# Side-chain substitutions in a minibinder against a DUF3806 protein

The target is a DUF3806 domain-containing protein from Bacteroidota.

Target sequence: MNHQKTSTELLEIKSEMIDYALEVGNIFEFELDFSDESIKNVEKILSEIHQEYERTKNEEGLNGIAIQFGFYIMEVIERNHGKAWIERNHESFGENSFPFFWNGATLFPIGWCQKRIFDGSDDNVWIKYQILVLEKRTE

Starting minibinder sequence: MRRIFKHPKVKQMLLKAIFAAFKVLDEKYGAQYYTGKKPPNPDGIDYKEFVKNLAGVDDLSELTHEELLELLKKIVAEMEKILEEVEKNE

The predicted pose of the binder on its target:
């Protein structure tokens, strides 16, 4: 039997991570209103975080930020582009990878944010969102 | 834009404090992006101790969800206070 719903535990984690993402958005004064366009603001925030990472090479706390904005992106997709569900682990990507199952695909928005923070502007999150979500929506 | 973001030194302090506060999430979910180097500390501030003192805890893992959100607000307020002191002396 297919498991196509997010557990209560994961819904609570998602809610908490989104609360943190929204507060970071408030701190940066970039609006995070759960619209598709707000992913441009996620990109701007992660660009600032990448610059500080490049200056210090200090990784501490940055994976936690990637998780926050990954869950925010998941919620933007669900609100605007249809039902999805989240699992905690993935066969290939391992424990706490939080695969996001949407529109017949498996997406890893946390991974998009990780690569943006650590690897830089070649991993632009707004571009990934356009290609993987906006160009793939069926409705 | 916050005045903090217009002052590069205070902006860097703000970001370091935010990152230190969120280290607990790295630990909680077990994912690390390895760099292999210990970061420099050019301003002499131990940001982990700084945020622990603001939060009033010995260990950030003791914070509830709401307490961590409140800590972020305390960090911003403290950086605004620091910015005022810096601007008085500039």
């Amino acid at each position: 039997m297919n498991h196509q719903k997010t557990s209560t535990e994961l819904l609570e984690i998602k809610s908490e991570m989104i609360d943190y993402a929204l507060e970071v958005g408030n701190i940066f004064e970039f609006e995070l209103d759960f619209s598709d366009e707000s992913i441009k603001n996620v990109e701007k925030i992660l660009s600032e975080i990448h610059q500080e990472y490049e200056r210090t090479k200090n990784e501490e706390g940055l994976n936690g930020i990637a998780i926050q904005f990954g869950f925010y992106i998941m919620e933007v997709i669900e609100r605007n582009h249809g039902k999805a569900w989240i699992e905690r682990n993935h066969e290939s990507f391992g424990e706490n990878s939080f695969p996001f199952f949407w529109n017949g695909a498996t997406l890893f928005p946390i991974g998009w944010c990780q690569k943006r923070i650590f690897d830089g502007s070649d991993d632009n999150v707004w571009i990934k969102y356009q290609i993987l979500v906006l160009e793939k929506r069926t409705e | 834009m916050r005045r903090i973001f217009k002052h590069p030194k205070v902006k860097q302090m703000l970001l370091k404090a935010i990152f230190a506060a969120f280290k607990v999430l790295d630990e909680k979910y077990g994912a690390q992006y390895y760099t292999g180097k210990k970061p420099p500390n050019p301003d002499g501030i131990d940001y982990k101790e700084f945020v622990k003192n603001l939060a009033g805890v010995d260990d950030l893992s003791e914070l509830t969800h709401e307490e961590l959100l409140e800590l972020l607000k305390k960090i911003v307020a403290e950086m605004e206070k620091i910015l005022e002191e810096v601007e008085k002396n500039e």

Every structure and every effect on binding described here is computed, not measured in an experiment.

## 1. F5S

F5S, in the binder's N-terminal loop, ranks lower than the starting design, which remains the incumbent, the best design so far. The phenylalanine ring rests against target I27 and F28, whereas serine makes no lasting contact. Binder R2 also leaves target N26 and I27. New polar contacts appear elsewhere, but apparently cannot replace the hydrophobic cover.

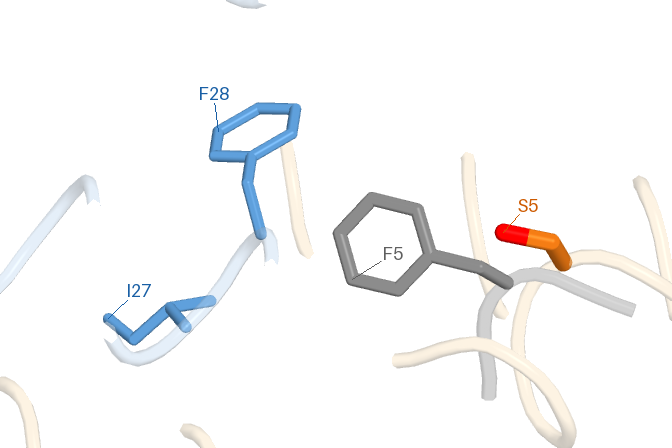
F5S beside target I27 and F28, with the old side chain gray, the new one orange and target residues blue. Throughout, dashed lines are the polar contacts of just the one model drawn; the discussion ignores those that don't recur across predictions.

## 2. K11H

In helix 1, K11H also ranks lower. Lysine forms a salt bridge with target E48, which histidine only grazes. Shorter and mostly uncharged at neutral pH, histidine probably lacks both the reach and the charge for this pairing.

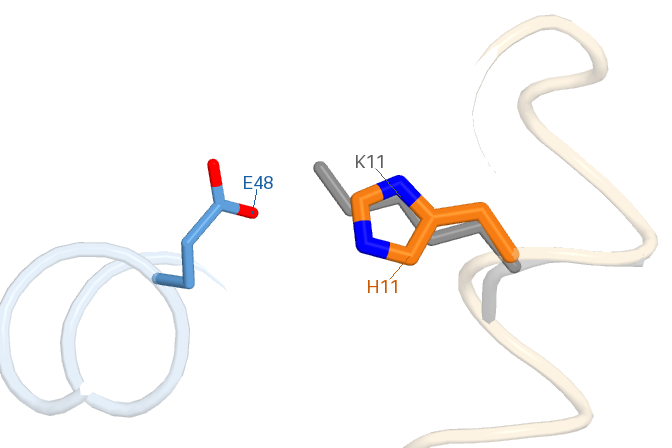
K11H with target E48.

## 3. Q12H

One position along, Q12H leaves the ranking about level and is not kept. Glutamine lies against target R55 and hydrogen-bonds to it, and histidine does both with R55 and E52. Extra hydrogen bonds need not pay, since polar groups must give up water to form them.

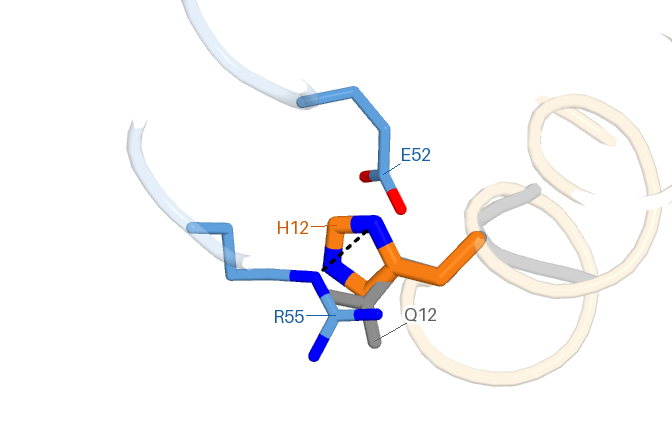
Q12H with target E52 and R55.

## 4. N41E

The loop substitution N41E ranks higher and becomes the incumbent. Neither asparagine nor glutamate holds a steady contact with the target at this stage, so the contacts do not explain the gain.

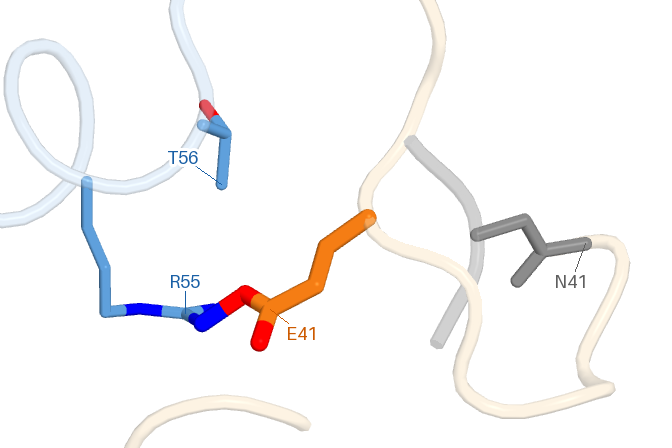
N41E shown with target R55 and T56.

## 5. Y29K

With Y29K in helix 1, the design ranks far lower. Tyrosine covers a hydrophobic patch formed by target I13, M17 and I67, while its backbone hydrogen-bonds to N96. Lysine merely brushes I67, N96 and F98. A flexible, charged chain seems a poor replacement for a broad ring on this surface.

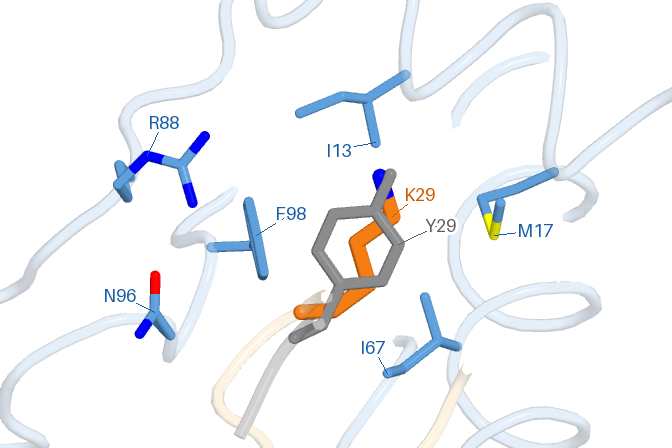
Y29K among target I13, M17, I67, N96 and F98.

## 6. H65Y

H65Y, in helix 3, ranks lower than the incumbent. Both rings sit against target E16, D19 and Y20 and hydrogen-bond to D19, but only histidine also bonds to Y20. Its two ring nitrogens may offer a geometry that tyrosine's hydroxyl cannot match.

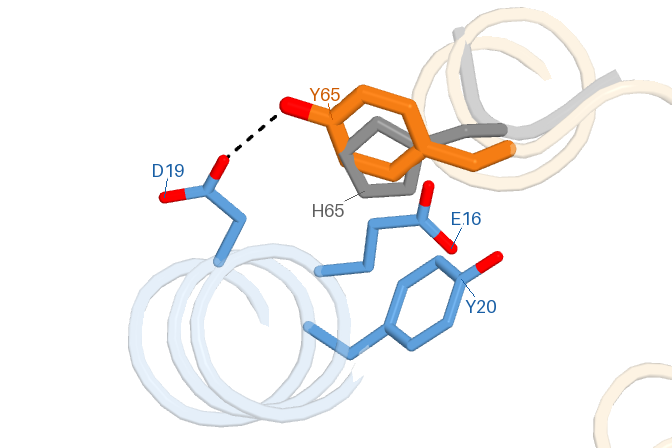
H65Y with target E16, D19 and Y20.

## 7. V76I

Farther along helix 3, V76I lowers the ranking. Valine and isoleucine both meet target I27, so the contacts show no clear cause. The extra carbon may crowd a space that valine already fills.

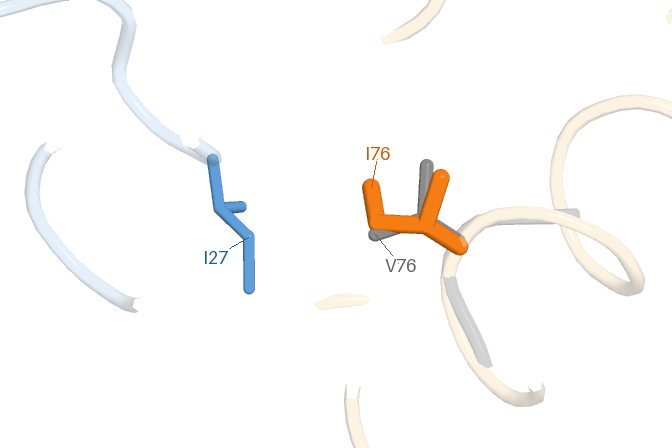
V76I beside target I27.

## 8. Y34V

Y34V, in the loop after helix 1, ranks about the same, and the incumbent keeps its tyrosine. Valine gives up packing against target F118 and a hydrogen bond to D119, while binder T35 gains a hydrogen bond to target E59. Either these changes offset each other or the tyrosine contributes little.

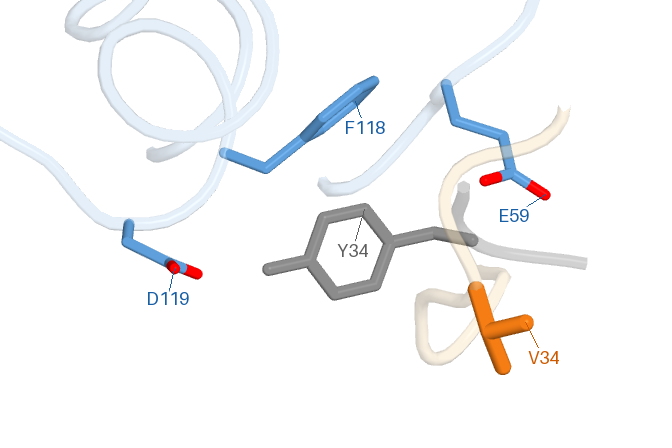
Y34V with target E59, F118 and D119.

## 9. K23N

The design ranks higher with K23N in helix 1, which joins N41E in the incumbent. Asparagine stays against target E60 but trades lysine's salt bridge with it for a hydrogen bond to the backbone of G61. Binder D26 also settles against target N63, while binder M1 loses a backbone bond to E29. A short amide may fit this target loop more closely than a long, mobile lysine.

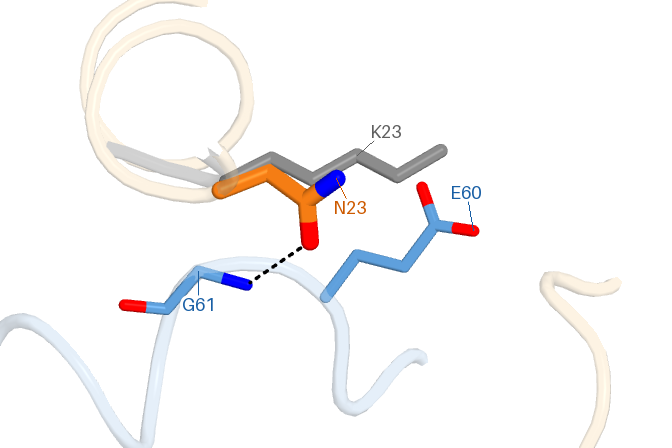
K23N beside target E60 and G61.

## 10. L69H

Placing histidine in helix 3 through L69H gives a design that ranks lower. Leucine lies against target D19 and Y20, whereas histidine leaves both to touch and hydrogen-bond with E23. The new bond appears to be worth less than the lost packing.

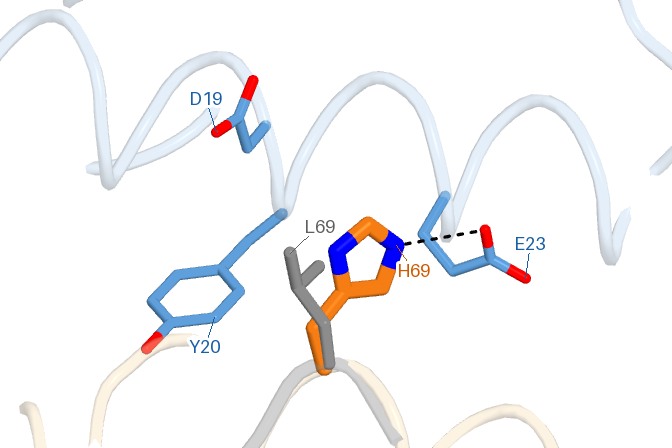
L69H with target D19, Y20 and E23.

## 11. L14W

L14W enlarges a helix 1 side chain and ranks lower. Leucine scarcely reaches target I27, and tryptophan presses on both I27 and F28. However, binder L15 loses its contact with F28, and binder I18 its contact with I27. The bulky ring seems to displace neighbours that were already well placed.

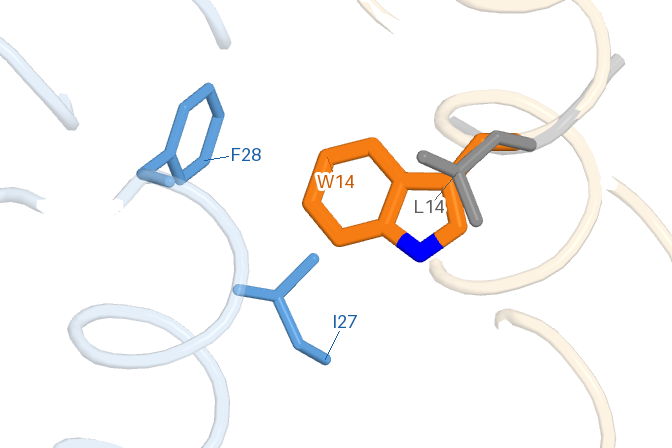
L14W beside target I27 and F28.

## 12. L69K

Back in helix 3, L69K ranks lower. Lysine retains leucine's contacts with target D19 and Y20, adds a salt bridge to D19 and reaches E23, which binder K73 no longer touches. Histidine and lysine both gain a polar interaction here and still fall behind, suggesting that the position prefers leucine's nonpolar shape despite the acids nearby.

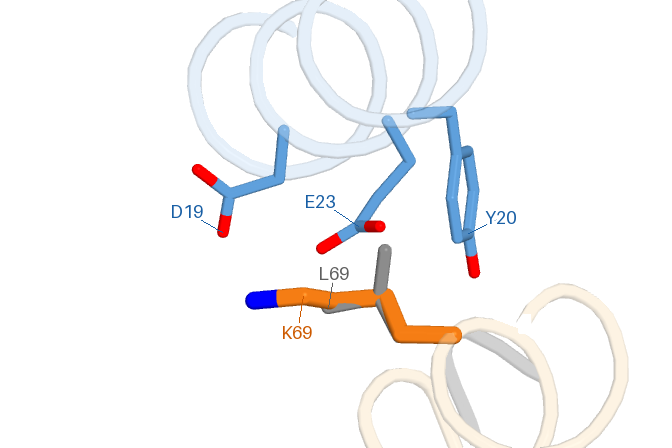
L69K with target D19, Y20 and E23.

## 13. F22L

The helix 1 substitution F22L ranks lower. Phenylalanine spans target Y20, V24, I65 and Q68, but leucine reaches only I65, and binder L25 loses touch with target G64. Being hydrophobic is evidently not enough, and the site probably needs the ring's size and flat face.

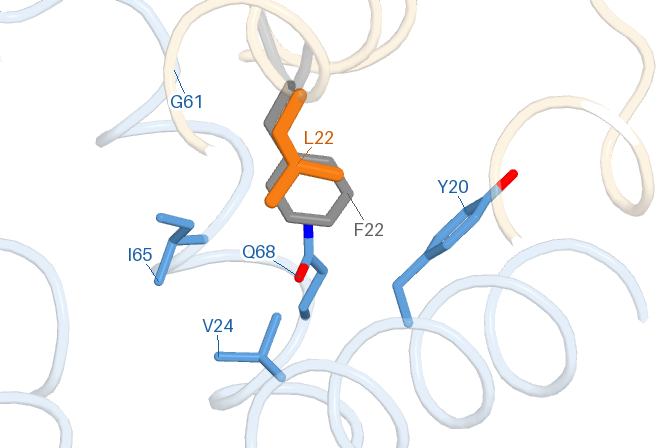
F22L among target Y20, V24, G61, I65 and Q68.

## 14. Q32T

Q32T makes little difference to the ranking and is not carried forward. The loop glutamine only skims target N63, and threonine likewise skims E59 and N63. With so little contact, there is probably little to gain or lose between these polar residues.

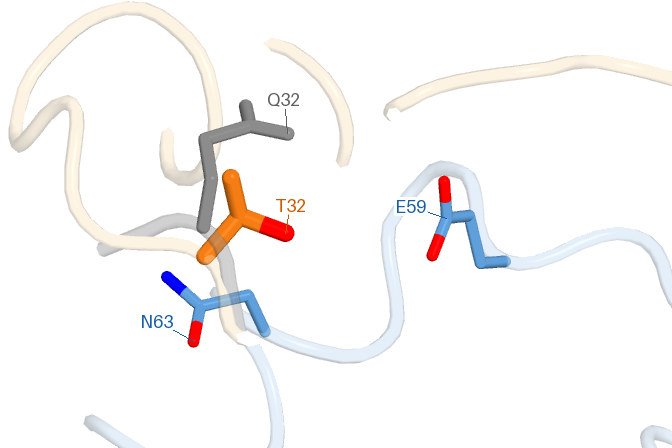
Q32T with target E59 and N63.

## 15. L72K

L72K puts a charge into helix 3, and the design ranks far lower. Both side chains rest on target E23, but lysine forms no salt bridge with it, and binder I18 loses contact with target I27. A plausible reading is that a partly buried, unpaired charge disturbs the surrounding hydrophobic packing.

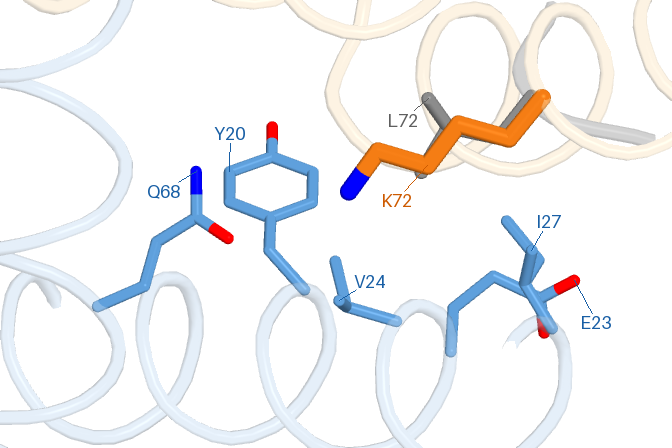
L72K among target Y20, E23, V24, I27 and Q68.

## 16. P42E

The ranking is essentially unchanged by the loop substitution P42E, so proline stays. Proline has no persistent target contact here, while glutamate forms a salt bridge with target R55. The cost of shedding water, or of a more flexible loop, may cancel that attraction.

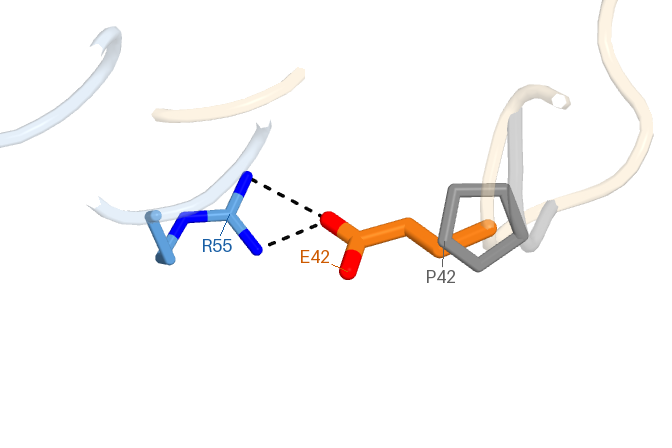
P42E beside target R55.

## 17. K48S

K48S, in helix 2, ranks higher and enters the incumbent alongside N41E and K23N. Lysine makes no steady target contact, and serine only grazes target E60. The clearer change is at binder K16, which no longer sits close to the like charge of target R55 and instead forms a salt bridge with E52 and a hydrogen bond to T56. The benefit is therefore probably indirect.

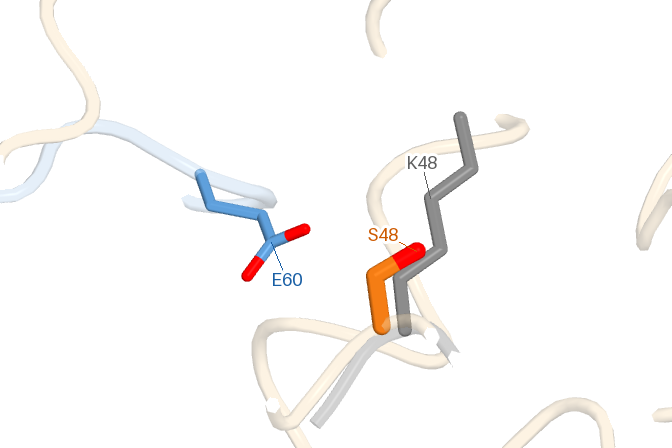
K48S shown with target E60.

## 18. K38E

Reversing a loop charge with K38E leaves the design ranking far lower, and the incumbent stands. Lysine lies against target E60, whereas glutamate holds no contact, plausibly because target E59 and E60 repel it. Binder K16 also loses its links to target E52 and T56, so the cost may extend beyond the loop.

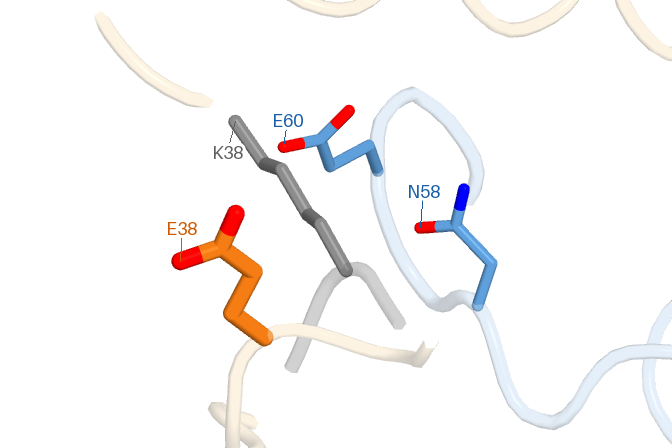
K38E with target N58 and E60.

## The final design and what the target wants

The best design carries K23N, N41E and K48S. It ranks far higher than the start, and its interface is predicted with confidence.

Final sequence: MRRIFKHPKVKQMLLKAIFAAFNVLDEKYGAQYYTGKKPPEPDGIDYSEFVKNLAGVDDLSELTHEELLELLKKIVAEMEKILEEVEKNE

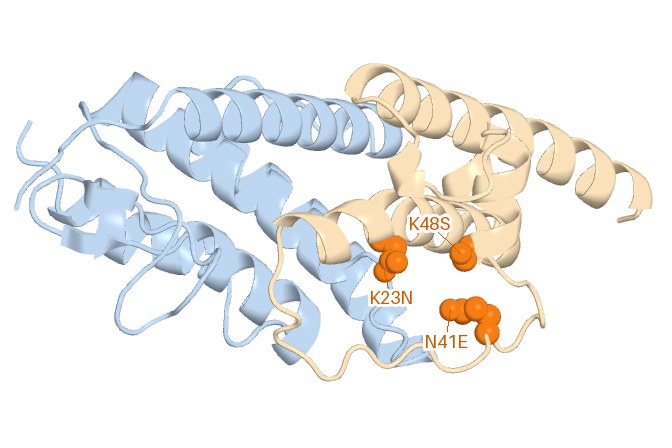
The final complex, with the target pale blue, the binder pale orange and the side chains changed by K23N, N41E and K48S as orange spheres.

The predictions favor well-fitted nonpolar side chains against the target's helices. These include aromatic rings at binder F5 over target I27 and F28, at F22 over Y20, V24 and I65, and especially at Y29 over I13, M17 and I67. In binder helix 3, they favor L69, L72 and V76 over the alternatives tried.

Polar groups are favored in particular places: binder K11 and K16 facing target E48 and E52, binder H65 bonding to target D19 and Y20, and binder N23 and K38 beside target E60. Binder S48 and E41 are also preferred, although the first seems to act indirectly and the gain from the second is unexplained.

The predictions disfavor shrinking the rings at 5 and 22, putting lysine at 29, 69 or 72, adding bulk at 14 or 76, and placing an acid at 38. A new hydrogen bond or salt bridge does not by itself improve predicted binding, so weigh each against the packing it replaces and its effect on neighbouring residues.